# Designing a minibinder for tRNA-specific adenosine deaminase

How can a small helical protein grip a surface where exposed hydrophobic side chains lie among charges of both signs? This site on tRNA-specific adenosine deaminase from Actinomycetota poses that problem, offering phenylalanines, valines, arginines, acids and open backbone to an 83-residue binder. All structures and outcomes here are computed predictions, not laboratory measurements.

Target sequence: MEHTVKITGEHKDLYRGSFRDTPDEKIMRKALCLAHAAGEKGEIPVGAVIADVNGKTIAEGFNKREESKDPTDHAEIIAIRKASQMLKDWRLSGLTLFVTMEPCTMCAGAIVTSRISRVVFGAFNNKTGSVGSRIDILRDEILNTNIEVVSGVLISECEGVLAKFFADLR

Starting binder: MRSEEELEREYQRLKRLINRLFDRAERLARRKGDQAGIRTAREVLRSYDEAEKEADPDDLEEGIRNLRRYADKLEEILREAEQ

The two are predicted to dock like this:
């Protein structure tokens, strides 16, 4: 039976799981932890996880643009590159990319090129979001794309990590 | 009376449904340029998200009733956007 763990210096982390988390929410919480870690390093706090159909983590990424001095080092790009290396294949068919913020145009293009089957994201990116906010590259008749998208997963927590980061800069 | 396993499956099904309804409603509002509809849908989803943080893990039936209310709100937003 369940053991109730007493709080002994335990930290209230807004990324702690709900007892009723769906499989997607469980993995998004992993991406949130990565986003938080990026924010602690002065990066815009975006985290990404690529997982298989069983929910097994294949690769992780978080924003590293400032650290690497590479404008393309978004969480999604890093996760995609690592997944390809782990699997020894550029084709990422059947995998799901989880990311705490809606992919920009560059990352949405990378998702298409890598043949990722499913994308789950939390917060919307009203400025450059390319999975619905500004344009939708993943579900476009002209591009002949029809990638499965689930949006707004853990939206409050995904928005919260971004809001806190930008509030702390002011 | 439904078993705990049946209640857990229904709970999970409703959470997935909420996410699907949100996507459809928000996308349709966006296509129509309906900024108020976008904000309303996002506010409902945020409220659902906050309520889940406070949900009683031992009262699945109340949780299911709450999830149905959120799904109903999103269905109404979607229905209005389709008109």
């Amino acid at each position: 039976m369940e053991h109730t763990v007493k709080i002994t210096g335990e930290h209230k982390d807004l990324y702690r799981g709900s007892f009723r988390d769906t499989p997607d929410e469980k993995i998004m919480r992993k991406a949130l932890c990565l986003a938080h870690a990026a924010g602690e390093k002065g990066e815009i706090p975006v985290g990404a996880v690529i997982a298989d159909v069983n929910g097994k983590t294949i690769a992780e990424g978080f924003n590293k643009r400032e650290e690497s001095k590479d404008p393309t080092d978004h969480a999604e790009i890093i996760a995609i590159r690592k997944a390809s290396q782990m699997l020894k294949d550029w084709r990422l068919s059947g995998l799901t990319l989880f990311v705490t913020m809606e992919p920009c145009t560059m990352c949405a293009g990378a998702i298409v090129t890598s043949r990722i089957s499913r994308v789950v994201f939390g917060a919307f990116n009203n400025k450059t979001g390319s999975v619905g906010s500004r344009i939708d590259i993943l579900r476009d008749e002209i591009l002949n794309t029809n990638i499965e998208v689930v949006s707004g997963v853990l939206i409050s927590e995904c928005e919260g990590v971004l809001a806190k980061f930008f509030a702390d800069l002011r | 009376m439904r078993s705990e396993e049946e209640l857990e499956r229904e709970y999970q099904r409703l959470k997935r449904l909420i996410n699907r309804l949100f996507d459809r409603a928000e996308r349709l509002a966006r296509r129509k340029g309906d900024q108020a509809g976008i904000r309303t849908a996002r506010e409902v989803l945020r409220s659902y998200d906050e309520a889940e943080k406070e949900a009683d893990p031992d009262d699945l039936e109340e949780g299911i009733r709450n999830l149905r209310r959120y799904a109903d709100k999103l269905e109404e937003i979607l229905r209005e956007a389709e008109q």

Each variant is built on, and compared with, the best design so far, called the incumbent. Mutations are always in the binder.

## 1. Glu26→His/Asp49→Asn

In helix 1, Glu26 rests against target Phe124. In helix 2, Asp49 touches target Leu154 and Ser156, hydrogen-bonds to the Ile155 and Ser156 backbone, and lies near Glu157. Is the variant predicted to bind more strongly or more weakly?

More strongly, so it becomes the incumbent. His26 stays against Phe124, while Asn49 gives up the backbone bonds and hydrogen-bonds to Glu157. Relieving repulsion between acids may help, though either mutation could be responsible.

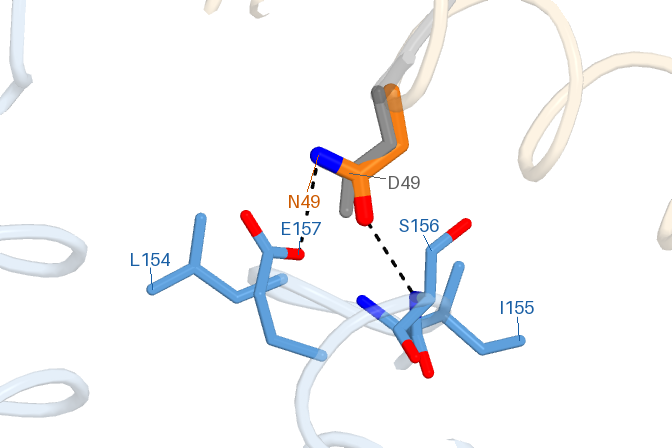
Asp49→Asn near target Leu154 to Glu157, with old side chains gray, new ones orange and target residues blue in all close-ups. Only one of the repeated predictions is pictured each time, with dashes for its possible hydrogen bonds; the text follows the consensus of the predictions, so the two can differ.

## 2. Glu50→Tyr/Lys53→Glu

In helix 2, Glu50 hydrogen-bonds to target Ser156 and Lys53 leans on target Glu157. Does this pair leave affinity intact?

No, predicted affinity drops. Tyr50 finds no lasting partner, and Glu53 brings negative charge beside Glu157, a plausible penalty.

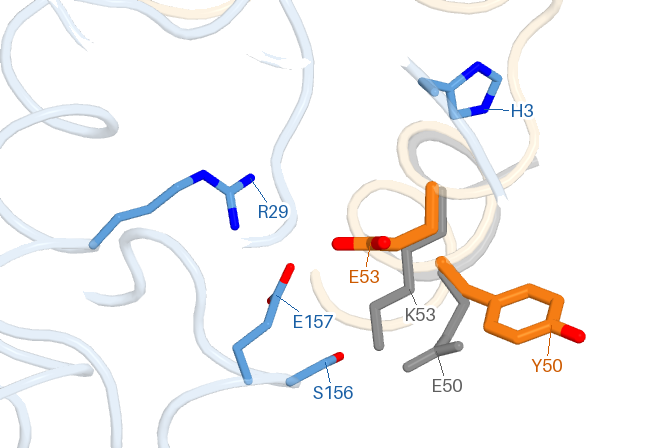
Glu50→Tyr/Lys53→Glu near target Ser156 and Glu157.

## 3. His26→Gln/Arg27→Tyr

His26 contacts target Phe124, and Arg27 lies against target Arg139 despite their matching charges. Should we worry about these mutations?

Yes, binding is predicted to worsen greatly. Gln26 still meets Phe124, but Tyr27 makes no persistent contact. Removing a like charge is apparently not enough by itself.

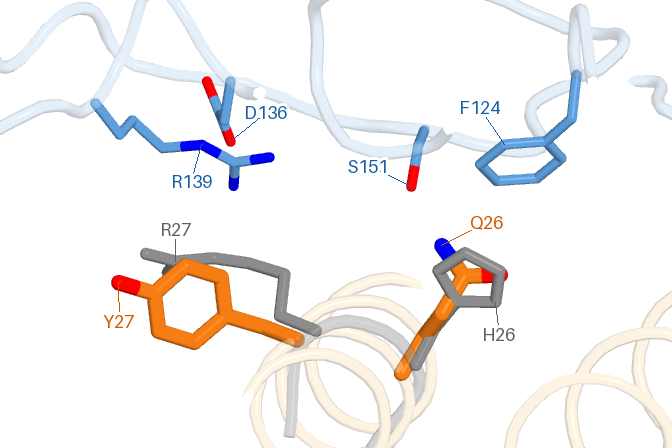
His26→Gln/Arg27→Tyr near target Phe124, Asp136 and Arg139.

## 4. Glu8→Leu/Glu50→Ile

Glu8, early in helix 1, touches target Phe19, while Glu50 bonds to target Ser156. Does replacing both damage binding?

It doesn't; modelled binding is stable, and the incumbent stays. Leu8 contacts Phe19 and Arg20, and Ile50 only grazes Ser156, suggesting that Glu50's hydrogen bond is dispensable.

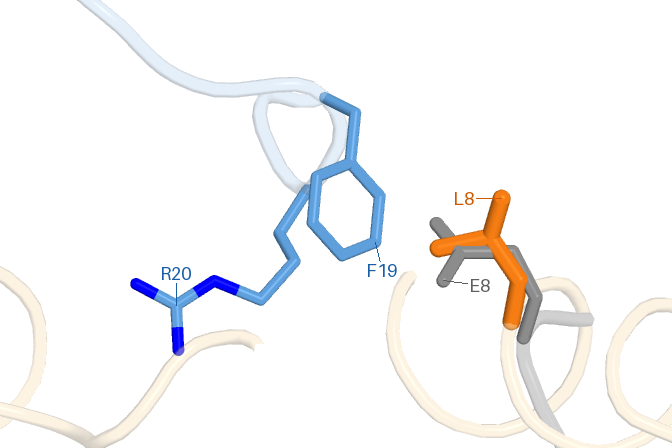
Glu8→Leu near target Phe19 and Arg20.

## 5. Asp23→Tyr/Glu50→Ile

Asp23, in helix 1, forms a salt bridge with target Arg139 and a hydrogen bond with Ser151. Glu50 bonds to target Ser156. Should we expect a stronger binder or a weaker one?

A much weaker one is predicted. Tyr23 lies against Arg139 without either polar interaction, and the binder shifts on the target. Since Ile50 was tolerated in variant 4, the bulky tyrosine is the likelier cause.

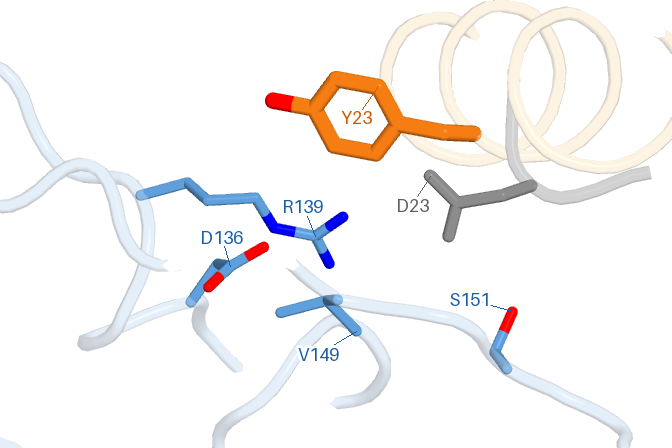
Asp23→Tyr near target Arg139 and Ser151.

## 6. Arg27→Phe/Arg42→Gln

Arg27 adjoins target Arg139. Arg42, in helix 2, rests on target Phe124 and hydrogen-bonds to Asn126. Does affinity survive these mutations intact?

No, computed affinity falls. Phe27 keeps contact with Arg139, but the shorter Gln42 scarcely reaches Phe124 and loses Asn126, which may account for some of the decline.

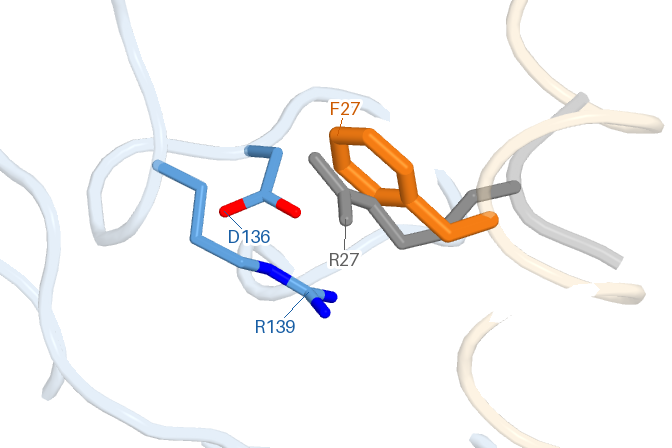
Arg27→Phe near target Asp136 and Arg139.

## 7. Arg16→Tyr/Asp23→Glu

The binder's Arg16 just brushes target Thr22, and Asp23 engages target Arg139 and Ser151. Is there reason to fear for binding?

No, the prediction is about unchanged, so neither mutation is kept. Tyr16 settles against Thr22 and Pro23. Glu23 preserves both of aspartate's partners and also bonds to the Ser151 backbone, so a slightly longer acid seems to fit.

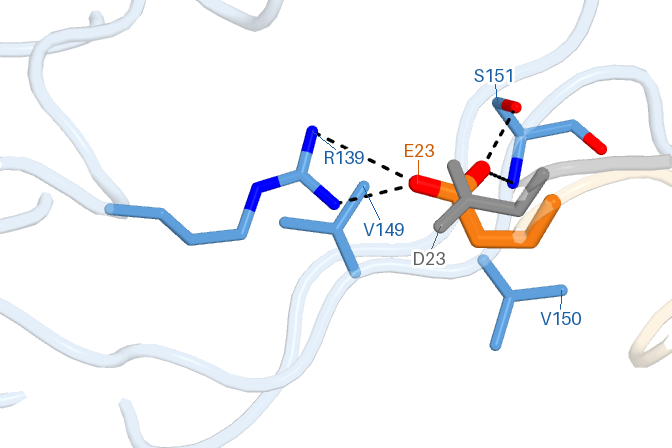
Asp23→Glu near target Arg139 and Ser151.

## 8. Arg16→Lys/Lys53→Arg

Binder Arg16 lightly touches target Thr22, and Lys53 contacts target Glu157. Does exchanging these basic residues harm binding?

It doesn't; predicted binding holds steady, and the incumbent remains. Lys16 stays peripheral, and Arg53 forms a salt bridge with Glu157. Exposed salt bridges often add little, because water competes for both charges.

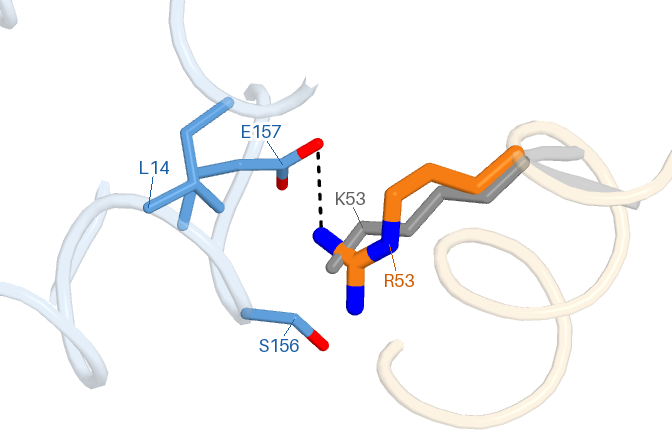
Lys53→Arg near target Ser156 and Glu157.

## 9. Arg46→Lys/Lys53→Trp

In helix 2, Arg46 lies along target Glu159 in a salt bridge, and Lys53 meets target Glu157. Is this variant a stronger or weaker binder?

A weaker one, by prediction. Lys46 keeps the bridge and touches Ile155, while Trp53 leaves Glu157 for the target's Arg16. Looser engagement of the two glutamates may be the cost.

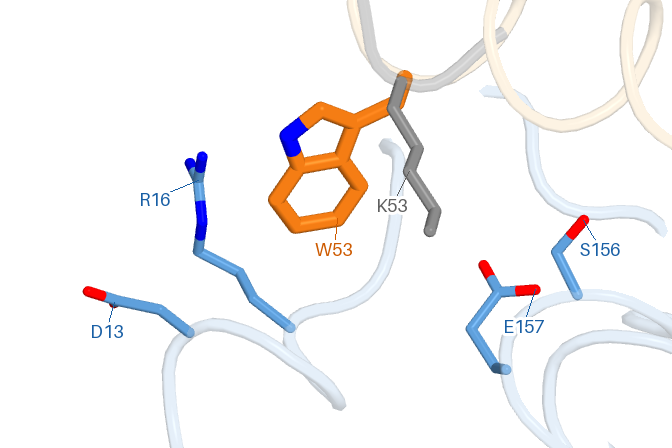
Lys53→Trp near target Arg16 and Glu157.

## 10. Asn49→Met/Asp59→Gln

Asn49 touches target Leu154 and hydrogen-bonds to Glu157. Asp59, in a loop, skims target Arg20. Is affinity preserved?

No, it is predicted to drop. Met49 retains Leu154 but loses the hydrogen bond, and Gln59 has no stable contact. Position 49 may need a polar side chain.

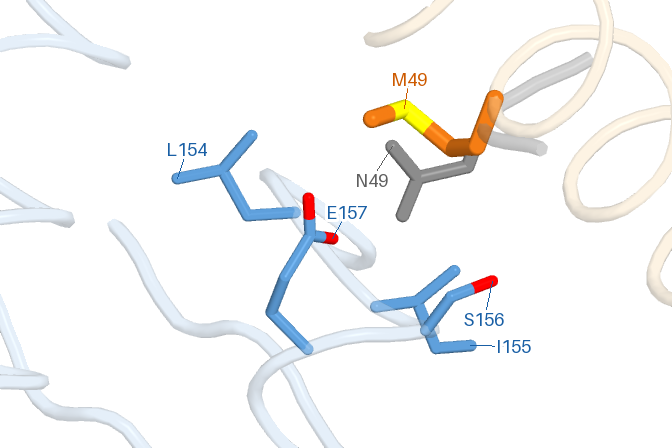
Asn49→Met near target Leu154 to Glu157.

## 11. Arg27→His/Arg30→Pro

Arg27 neighbours target Arg139, and Arg30, late in helix 1, hydrogen-bonds to the backbone of target Gly132 and Ser133. Should this pair concern us?

Yes, modelled binding is far worse. His27 bonds to Asp136 and touches Arg139, but Pro30 hardly reaches Gly132. Proline cannot donate arginine's hydrogen bonds and may also distort the helix.

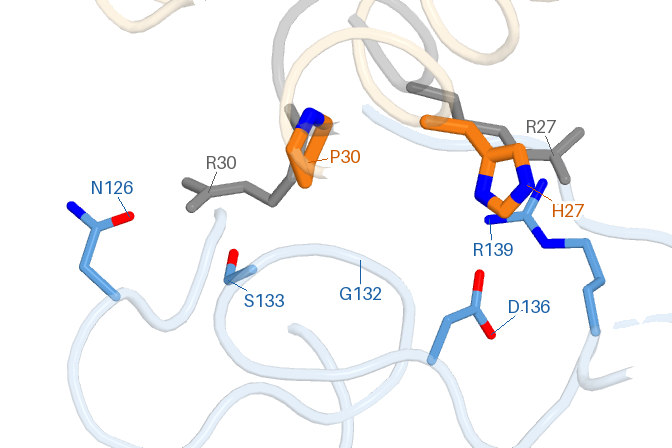
Arg27→His/Arg30→Pro near target Gly132, Ser133, Asp136 and Arg139.

## 12. Lys15→Ser/Arg27→His

Lys15, in helix 1, bonds to the target's Arg20 backbone, rests on Thr22 and pairs with Glu25. Arg27 sits against target Arg139. Do these mutations damage binding?

They do; predicted binding suffers badly. Ser15 retains only a faint touch on Thr22, and His27 has no consistent partner. Serine is probably too short to do lysine's work, though His27 may share the blame.

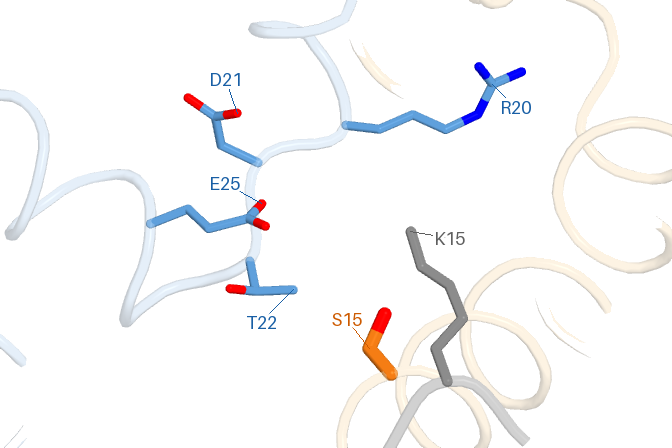
Lys15→Ser near target Arg20, Thr22 and Glu25.

## 13. Arg27→Asp/Lys53→Tyr

Arg27 contacts target Arg139, and Lys53 contacts target Glu157. Which describes this variant better, stronger or weaker?

Far weaker, according to the prediction. Asp27 ends up near target Asp136 without bridging to Arg139, and Tyr53 only brushes target Asp13 and Arg16. Crowding Asp27 among binder Asp23 and target Asp136 may be unfavorable.

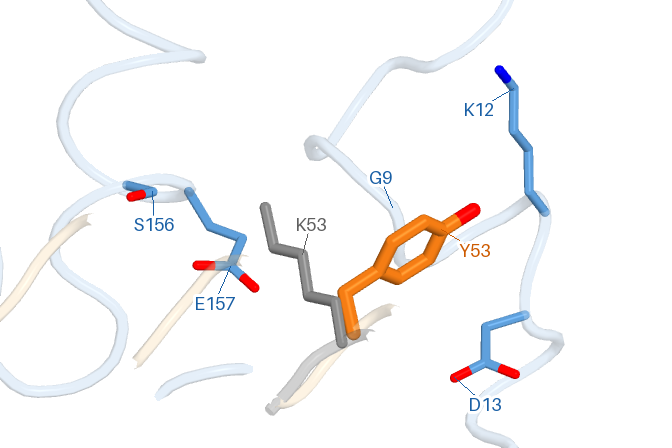
Lys53→Tyr near target Asp13, Ser156 and Glu157.

## 14. Gln12→Met/Asp23→Thr

Gln12, in helix 1, bonds to the backbone of target Arg20 and Asp21 and touches Thr22. Asp23 engages target Arg139 and Ser151. Does affinity stay intact?

Yes, computed affinity is about level, and the incumbent stands. Met12 lies against the same residues. Thr23 bonds to Ser151, while binder Arg27 gains a salt bridge to target Asp136 and a bond to the Arg139 backbone. Position 23 apparently need not be charged.

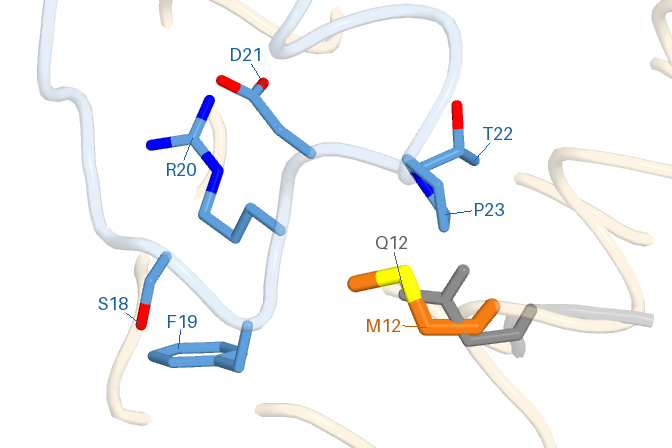
Gln12→Met near target Arg20, Asp21 and Thr22.

## 15. Asp23→Asn/Arg27→Asp

Asp23 pairs with target Arg139 and bonds to Ser151, while Arg27, a helical turn away, also abuts Arg139. Might changing both wreck binding?

No, they are predicted to enhance it, and this variant becomes the incumbent. Asn23 touches Val150 and bonds to Ser151's side chain and backbone. Asp27 takes over the Arg139 salt bridge, and binder Arg30 pairs with target Asp136. The contrast with variant 13 suggests that Asp27 benefits from a neutral residue at 23, although that variant also carried Tyr53.

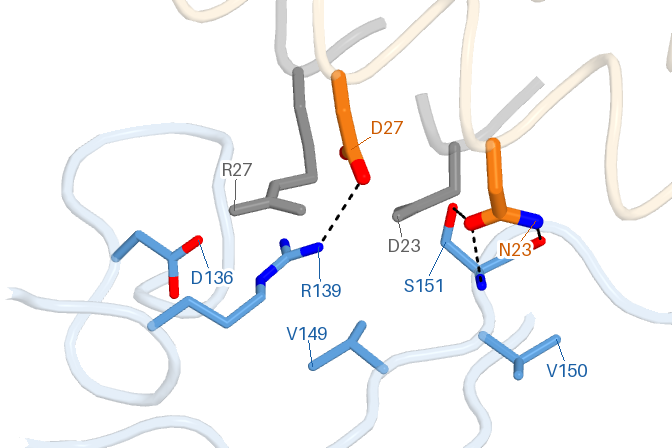
Asp23→Asn/Arg27→Asp near target Asp136, Arg139, Val150 and Ser151.

## 16. Gln12→Leu/Lys53→Tyr

Gln12 bonds to the backbone of target Arg20 and Asp21, and Lys53 rests on target Glu157. Does binding suffer?

It doesn't; the prediction is essentially level, so the incumbent is retained. Leu12 contacts Arg20 and Thr22, while Tyr53 touches Asp13 and hydrogen-bonds to Glu157. Both positions seem able to trade one kind of contact for another.

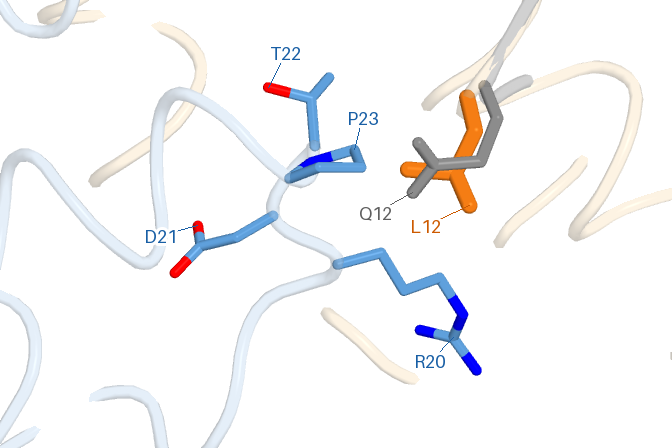
Gln12→Leu near target Arg20, Asp21 and Thr22.

## 17. Asn19→Ile/Asn49→Ser

In the incumbent, Asn19 of helix 1 bonds to the target's Ser151 backbone. Asn49 touches target Leu154 and Ser156, and bonds to Glu157 and the Ile155 and Ser156 backbone. Is the variant stronger or weaker?

It is predicted to be stronger, and both mutations are kept. Ile19 sits against Val153, and Ser49 bonds to Ser156's side chain and backbone. The hydrophobic contact, the compact polar fit, or both could explain the gain.

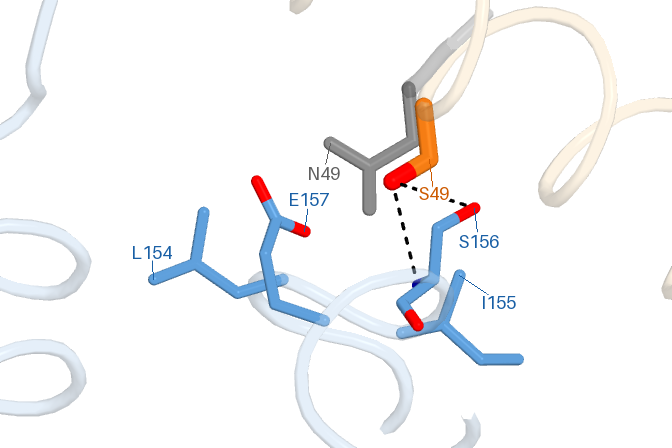
Asn49→Ser near target Leu154 to Glu157.

## What the target wants

Variant 17 is the best overall, with a confidently modelled interface and far better predicted binding than the start. It carries Asn19→Ile/Asp23→Asn/Glu26→His/Arg27→Asp/Asp49→Ser.

Final binder: MRSEEELEREYQRLKRLIIRLFNRAHDLARRKGDQAGIRTAREVLRSYSEAEKEADPDDLEEGIRNLRRYADKLEEILREAEQ

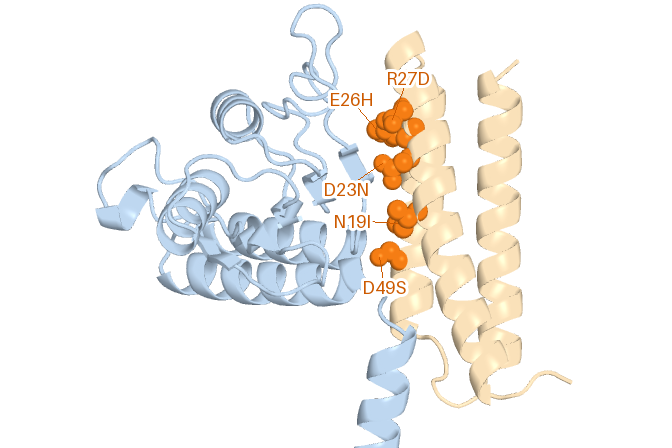
The final complex, with the target pale blue, the binder pale orange and side chains that differ from the start as orange spheres.

Because mutations came in pairs, individual preferences remain inferences. In helix 1, the predictions favor a hydrophobic residue at 19 against target Val153, a neutral hydrogen-bonding residue at 23 for Ser151, and with it an acid at 27 for Arg139. Binder Phe22 and His26 cover target Phe124. In helix 2, they favor a small, uncharged polar residue at 49 beside target Ser156.

They also favor keeping the long basic side chains: Lys15 for target Glu25, Arg30 for Asp136, Arg42 for Phe124 and Asn126, and Arg46 for Glu159. Binder positions 8, 12, 16 and 50 appear more forgiving, and 53 accepts lysine, arginine or, in one setting, tyrosine.

The predictions argue against acids facing target Glu157, aspartates at both 23 and 27, aromatic rings at either of those positions, serine at 15, proline at 30 and methionine at 49.